# Substitutions in a nanobody against a gammaproteobacterial lipoprotein

The target is a lipoprotein from Gammaproteobacteria, possibly a single domain of it.

Target sequence: MKKLLAVCVIGLASFLSGCGDDGIYGSYVNKQYGVKLDVQKDVIKFRDSVFTVKEWDESKKPVYIARTQNKDLGSWTFKIEKVKQGVVYQGAVFEKD

Starting nanobody sequence: QWQLVESGGGLVQAGGSLRLSCTASGFDSSGATMGWYRQTAGNEREWVAFIDPDGQPNYADSVEGRFTISRDNAKNTVYLQMNSLKPEDTAVYYCAAARFDYRLLMIERYWGQGTPVTVSS

The predicted pose of the binder on its target:
Amino acid sequence: MKKLLAVCVIGLASFLSGCGDDGIYGSYVNKQYGVKLDVQKDVIKFRDSVFTVKEWDESKKPVYIARTQNKDLGSWTFKIEKVKQGVVYQGAVFEKD
Amino acid sequence: QWQLVESGGGLVQAGGSLRLSCTASGFDSSGATMGWYRQTAGNEREWVAFIDPDGQPNYADSVEGRFTISRDNAKNTVYLQMNSLKPEDTAVYYCAAARFDYRLLMIERYWGQGTPVTVSS
């Protein structure tokens, strides 16, 4: 298990905004289709694919932007909006699991 | 039917340049991440450069500063400008696209046939 808190501390410019706020991190599911979205500091899992997070842009909250890499896709950008019941991704609601 | 058609590969001397093109047929580049992989004999494909729908490029470390990816949405085409080419850049270059399918909530992936690039020393 990686020490996500240590990474946030190293990124000192926004210590309070990222490290103490786990508002986006979590496991989510779209109940209509049974599609899972798992959001972690270093990795995002969507359906059966795993994406290594290279960079978070949290400057536009409640929208969080992750620039990621995946062995099969090369790069992929996740734009995820935090909402009361979970998150919205690509216009679909994923509820906190 | 989706098709990705690459062009622009060939033989070039080290230090030279090539520009690869990839045109989607039956594909609107709006909303898609598009880019390039390359593969040498006996090795797995490695990603080279990708450009997301809002025009943000991403490069593999081995090509950053030498290669430039761009897109022309009116032509449904992505370009890879390869400068300062090295013999190590010799490979088959594959165009690739990935787009989100809202009906299935999944990322769909597409590949071209590949265009060979040979960089002689």

Structures and outcomes are computed rather than measured, with each effect drawn from a comparison of predicted interfaces.

## N58E + Y102I + R109S

In the starting binder, N58 in CDR2 rests against target S75. In CDR3, Y102 hydrogen-bonds to target Q90, while R109 contacts target L73 and forms a salt bridge with target D72.

The variant ranks worse, so the starting design remains the running best. E58 gains a salt bridge to target R67, but binder Q56 loses contact with that arginine, and I102 and S109 only graze the target. The lost CDR3 interactions probably outweigh the new charge pair.

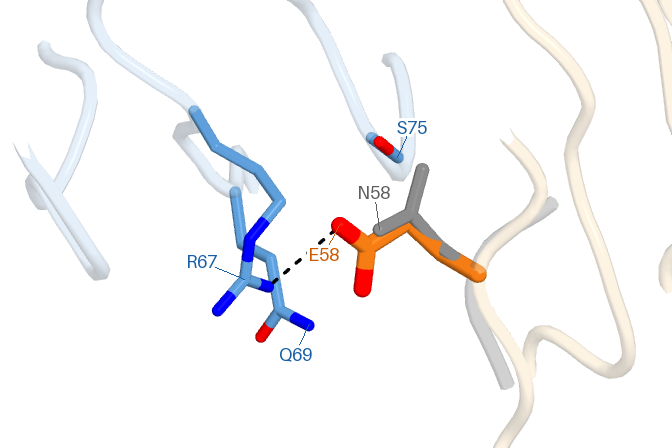
N58E beside target R67, Q69 and S75, with the old side chain in gray, the new one in orange and target residues in blue. Dashes in these pictures mark polar contacts in a single prediction; some don't hold up in repeat predictions, and the text doesn't count them.

## T33N

Binder T33, in CDR1, lies against target W76. Predicted binding is essentially unchanged with asparagine, and the substitution is not kept. N33 preserves the contact and adds a hydrogen bond to the backbone of target S75, which may only repay the cost of stripping water from the amide.

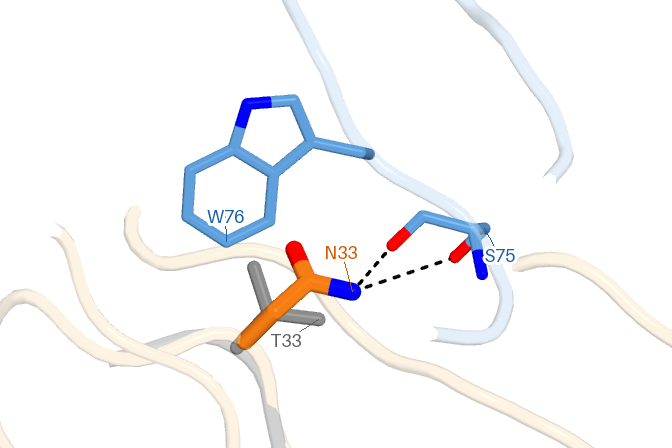
T33N with target S75 and W76.

## T33Y + D54E + I107V

Binder T33 touches target W76, and D54 in CDR2 forms a salt bridge with target K79. I107 in CDR3 sits among the target's hydrophobic F46, F51, L73 and W76.

Predicted binding is greatly reduced, and the running best stands. The variant cannot be placed reliably on the target. Crowding by tyrosine or looser packing by valine could be responsible, but the effects cannot be separated.

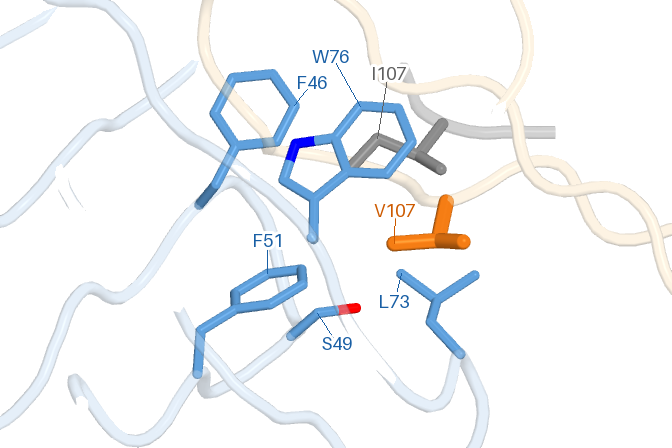
I107V overlaid on the earlier design's pose, near target F46, F51, L73 and W76.

## F100S

The ring of binder F100, in CDR3, meets target F46, Y89 and Q90. Serine is predicted to diminish binding sharply and is not adopted. No dependable bound arrangement emerges. Since this is the only substitution, F100 appears to be an anchor, covering an aromatic surface that a small polar side chain would leave bare.

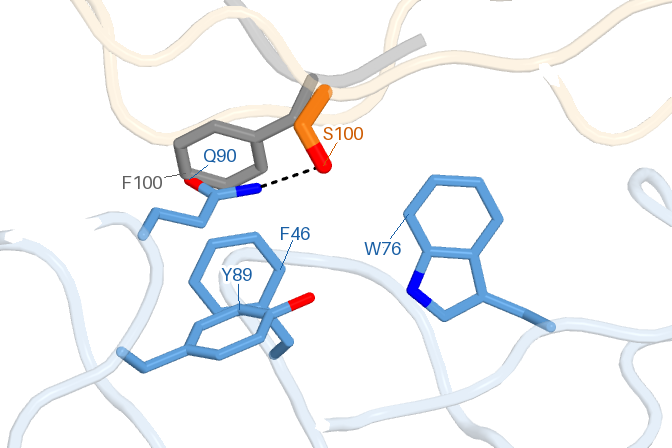
F100S with target F46, W76, Y89 and Q90.

## D52F + D54F + I107E

In the binder's CDR2, D52 pairs with target R67 and hydrogen-bonds to target T77, while D54 pairs with target K79. Binder I107 occupies the hydrophobic patch around target F51.

The variant ranks far worse and is set aside. Its position on the target is uncertain, but the chemistry suggests a double mismatch: nonpolar rings replace the partners of two positive residues, and a carboxylate faces a nonpolar surface.

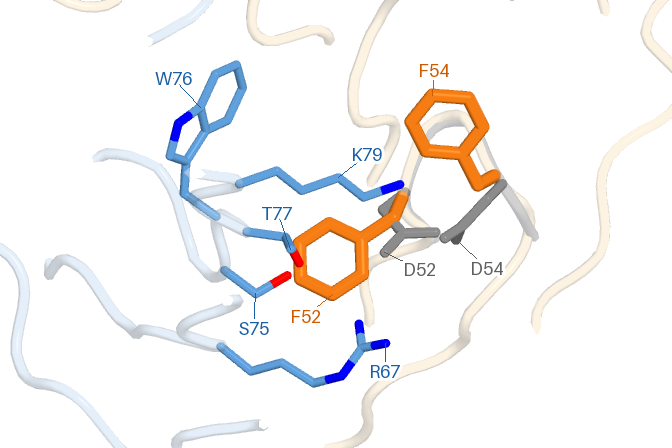
D52F and D54F overlaid on the earlier design's pose, near target R67, T77 and K79.

## N58H + A98Y + R99Y

Binder N58 contacts target S75. At the start of CDR3, A98 lightly brushes target L73 and W76, and R99 just reaches the same tryptophan.

This combination is predicted to bind far worse and is dropped. There is no trustworthy complex to inspect. One possibility is that tyrosine needs much more room than position 98 offers.

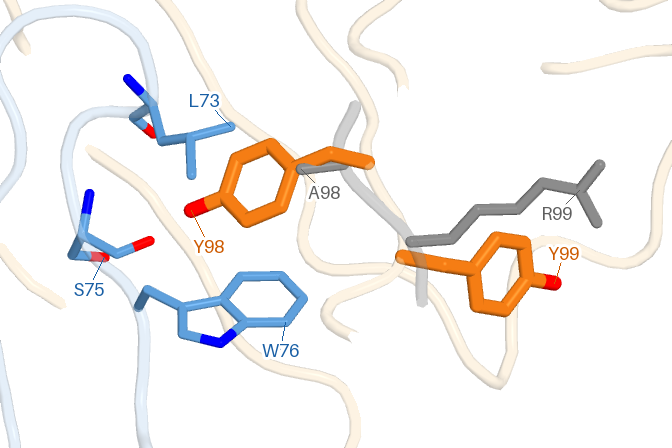
A98Y and R99Y overlaid on the earlier design's pose, near target L73, S75 and W76.

## D52N + R99Y + Y102V

Binder D52 engages target R67 and T77, R99 skims target W76, and Y102 hydrogen-bonds to target Q90. Predicted binding is reduced, leaving the running best as it is.

N52, Y99 and V102 make only marginal contacts, and the salt bridge from binder D54 to target K79 also disappears. Lost polar interactions in both CDR2 and CDR3 are the likely cause.

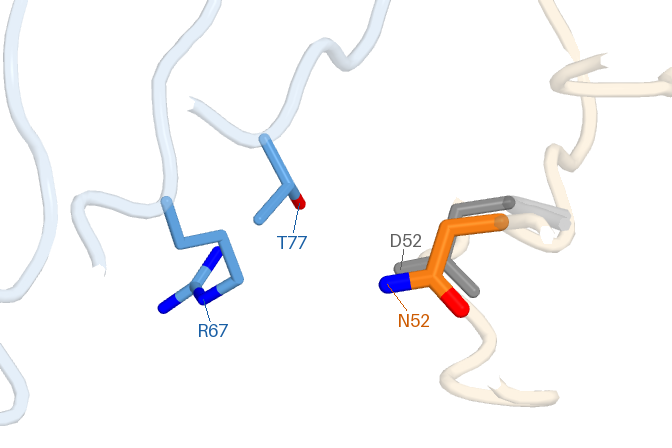
D52N with target R67 and T77.

## Y102H + L105D + M106Q

All three positions lie in the binder's CDR3. Y102 contacts target Q90, and M106 lies along target R47. L105 nestles among target N30, Y33, V35 and A92, with a backbone hydrogen bond to target R47.

The variant ranks far worse and is discarded. Its binding mode is unresolved. Placing a charge in the largely nonpolar site of L105 is a plausible cause, though the other substitutions may contribute.

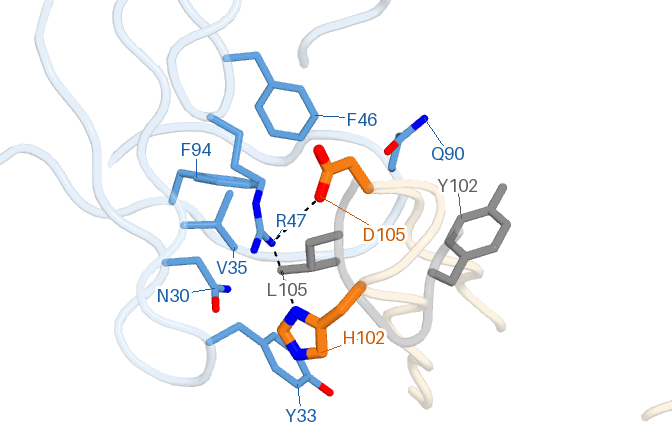
L105D and Y102H with target N30, Y33, V35, R47 and Q90.

## D52E

Binder D52, the partner of target R67 and T77, is lengthened by one methylene group. The substitution is predicted to boost binding, and the variant becomes the running best.

E52 hydrogen-bonds to target S75 and T77, including the T77 backbone, and lies against target W76. The salt bridges to target R67 and K79 are absent from this model, so the gain seems to come from the longer side chain reaching more hydrogen-bonding partners.

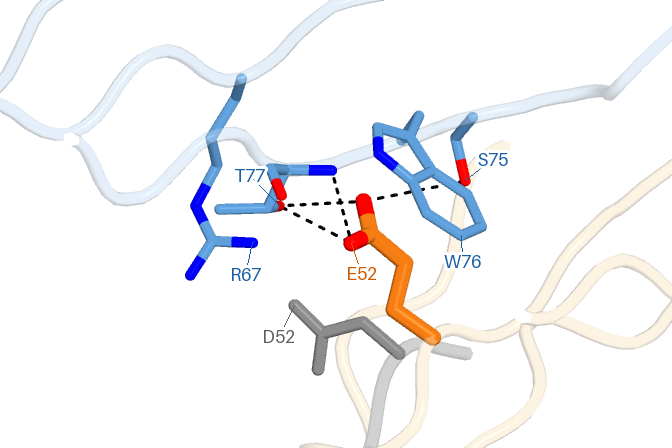
D52E with target R67, S75, W76 and T77.

## Q56Y + Y102R + M106R

Binder Q56, in CDR2, leans on target R67, while Y102 hydrogen-bonds to target Q90 and M106 contacts target R47. Predicted binding is improved, and all three substitutions are carried forward.

Each new residue keeps its predecessor's contacts. Elsewhere, binder N58 gains a hydrogen bond to target Q69, and binder R109 loses its salt bridge to target D72. A tyrosine ring may suit the flat charged group of target R67, but the contacts single out no cause.

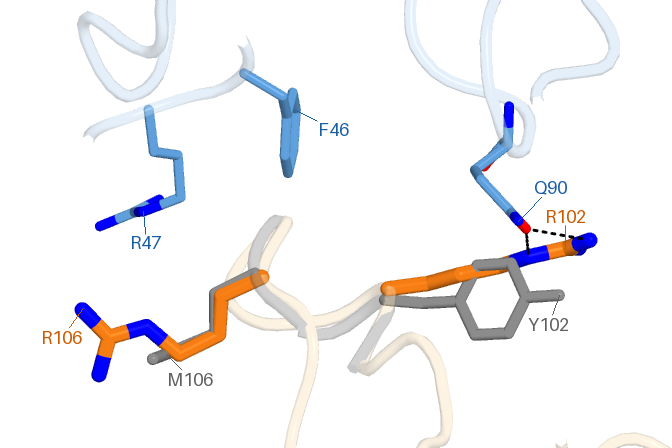
M106R and Y102R with target F46, R47 and Q90.

## P57I

Binder P57, in CDR2, has no consistent contact with the target. With isoleucine here the variant ranks better and takes over as the running best.

I57 makes no lasting contact either, but others shift: binder F50 and A98 gain contact with target L73 as binder R109 loses it, and binder N58 bonds to the backbone of target G74. Removing proline's backbone constraint may let the loop settle differently.

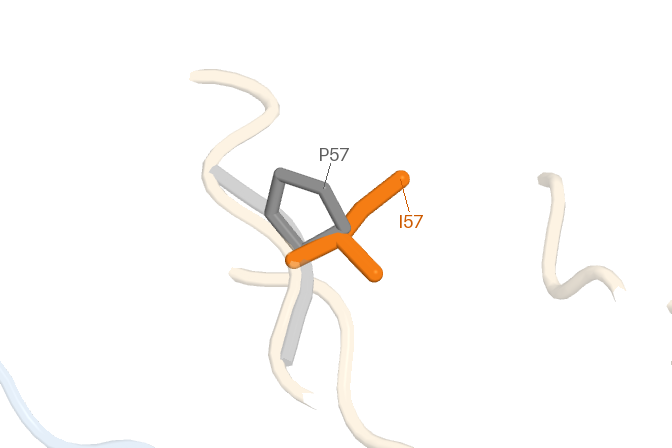
P57I, with no target residue near enough to be drawn.

## R102Y + L105Y + R106Y

Binder R102 hydrogen-bonds to target Q90, L105 fills the site around target Y33 and V35, and R106 runs alongside target R47. The variant is predicted to bind worse and is not retained.

Y102 and Y106 keep the same partners. Y105 reaches target F94 and bonds to the backbone of target Q90 and A92, but gives up target N30 and V35. The ring may fit less well than leucine despite its added hydrogen bonds.

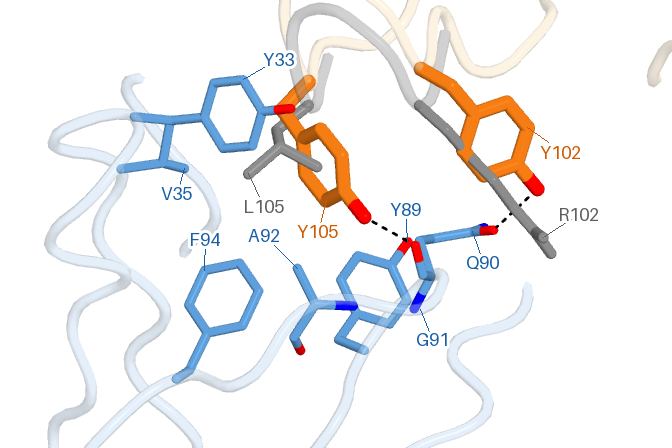
L105Y and R102Y with target Y33, V35, Q90, A92 and F94.

## E52F + Y56S + R109N

Binder E52 hydrogen-bonds along target S75 to T77, Y56 rests on target R67, and R109 again has a salt bridge to target D72. Predicted binding is severely reduced, and the running best holds.

No reliable placement is found. Phenylalanine cannot reproduce the glutamate's hydrogen bonds, and the two shorter side chains probably give up further contact.

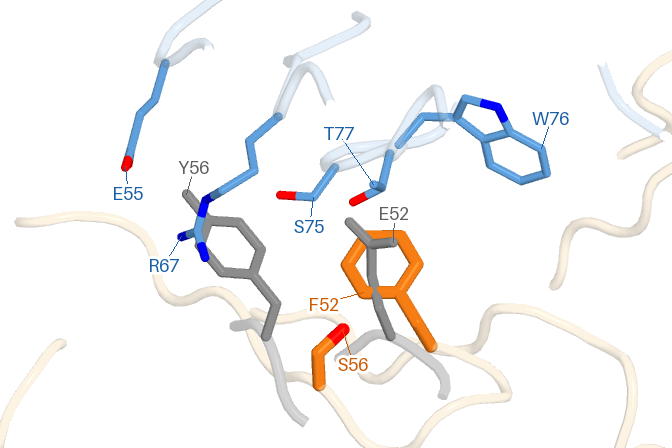
E52F and Y56S with target R67, S75, W76 and T77.

## R99I + L104Y + L105W

In the binder's CDR3, R99 grazes target W76, and the backbones of L104 and L105 hydrogen-bond to target R47. The L105 side chain sits by target Y33 and V35. The variant ranks worse and is left behind.

I99 remains peripheral. W105 spreads onto target F46, Q90 and F94, but both backbone bonds to target R47 vanish, suggesting that the bulkier residues push the loop out of position.

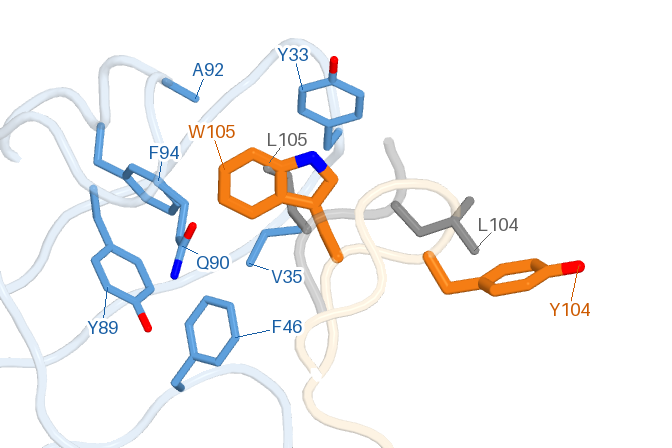
L105W and L104Y with target Y33, V35, F46, Q90 and F94.

## A32V + N58V + A98V

Binder A32, in CDR1, has no regular target partner. N58 hydrogen-bonds to the backbone of target G74, and A98 touches target L73. Together the substitutions are predicted to boost binding, and all enter the running best.

V32 still makes no consistent contact, V58 lies against target G74 and S75, and V98 reaches both target L73 and W76. Binder W47 and R109 also gain contact with target L73. Snugger nonpolar packing around this loop is a likely explanation, though no single valine can be credited.

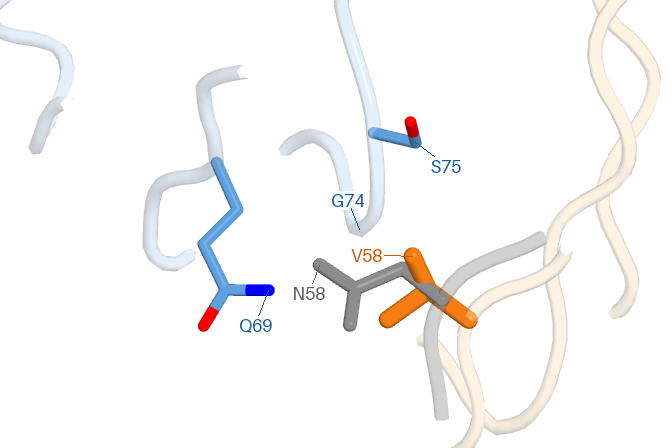
N58V with target Q69, G74 and S75.

## L104G

Binder L104 hydrogen-bonds to target R47 through its backbone. Removing the side chain leaves predicted binding about the same, and leucine stays in the running best. G104 makes the same bond, which suggests that the main chain does most of the work here.

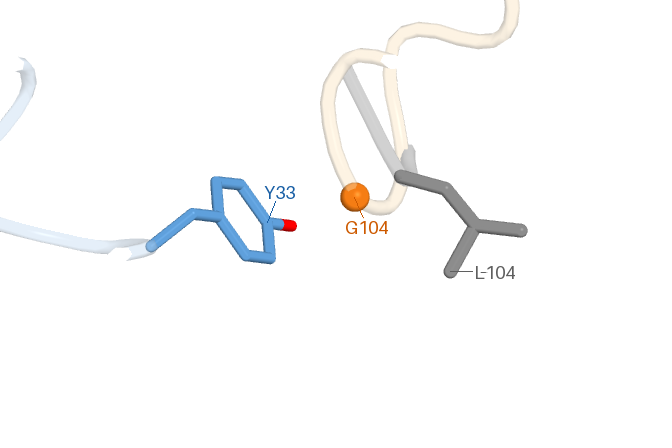
L104G with target Y33.

## F50W

Binder F50, in CDR2, covers target L73, G74 and S75. Tryptophan is predicted to diminish binding, so phenylalanine is kept.

W50 retains those contacts and adds hydrogen bonds to target S75. However, binder W47 loses its bond to the backbone of target N70, and binder E52 and V58 lose packing against the same loop. The larger ring seems to displace its neighbors.

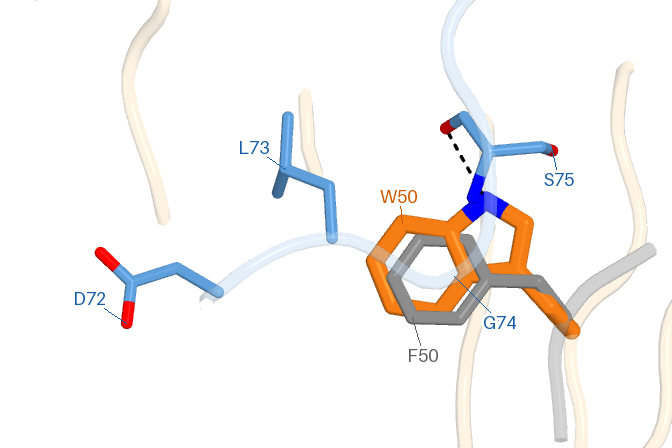
F50W with target D72, L73, G74 and S75.

## V98L + R102Y + R106S

Binder V98 contacts target L73 and W76, and R102 hydrogen-bonds to both the side chain and backbone of target Q90. R106 lies against target R47 despite their like charges. The variant ranks worse and is not carried forward.

L98 and S106 keep their partners, while Y102 lacks the bond to the target Q90 backbone. That loss, or crowding by leucine, may outweigh any relief of charge repulsion.

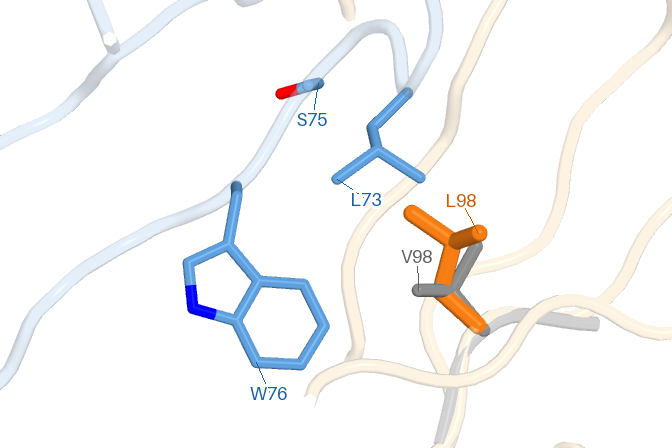
V98L with target L73, S75 and W76.

## F100L + L105D + R109I

Binder F100 meets target F46, W76, Y89 and Q90, and L105 occupies the site by target Y33. R109 touches target L73 and bonds to the backbone of target D72. Predicted binding is reduced, and the running best is retained.

L100 keeps the ring's partners, I109 loses the hydrogen bond, and D105 only brushes target R47. Binder L104 moves onto target N30 and Y33, perhaps partly covering a site that aspartate suits poorly.

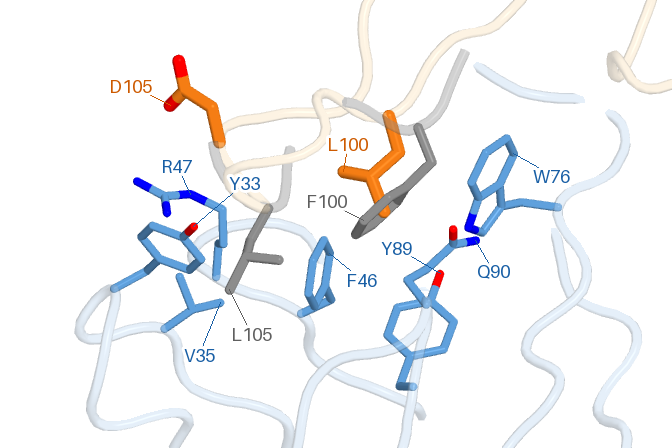
F100L and L105D with target Y33, F46, R47, W76 and Y89.

## The final design

The best design overall carries A32V + D52E + Q56Y + P57I + N58V + A98V + Y102R + M106R. It ranks far better than the starting nanobody, and its interface is predicted with confidence.

Final sequence: QWQLVESGGGLVQAGGSLRLSCTASGFDSSGVTMGWYRQTAGNEREWVAFIEPDGYIVYADSVEGRFTISRDNAKNTVYLQMNSLKPEDTAVYYCAAVRFDRRLLRIERYWGQGTPVTVSS

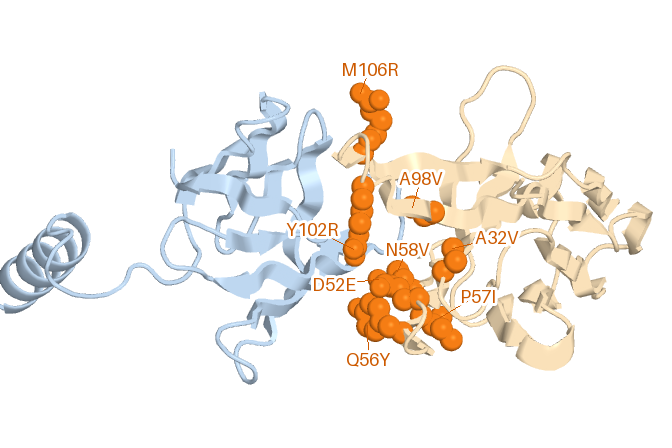
The whole final complex, with the target in pale blue, the binder in pale orange and side chains that differ from the start as orange spheres.

## What this target wants from a binder

The predictions favor hydrophobic anchors in CDR3: F100 against target F46, W76 and Y89; L105 by target Y33, V35 and A92; and I107 against target F46, F51 and W76. Only F100 is tested alone. Around the target's L73 to S75 loop, they favor phenylalanine at binder position 50 and, as part of a joint change, valines at 58 and 98. Framework residues Y37 and W47 hydrogen-bond to the nearby target backbone.

Among polar contacts, the clearest preference is for glutamate at binder position 52. In the final model it bonds along target S75 to T77 and joins binder D54 in pairing with target R67, beside binder Y56. Arginine at 102, bonded to target Q90, is supported only in combination. Isoleucine at 57 appears to help indirectly, and position 104 seems to need little beyond its backbone.

The predictions disfavor serine at binder position 100 and tryptophan at 50. They also go against combinations that remove the acid at 52, put an acid at 105 or 107, or place large aromatic rings at 98 or 105. Extra hydrogen bonds or bulk tend not to pay when they disturb the contacts around them.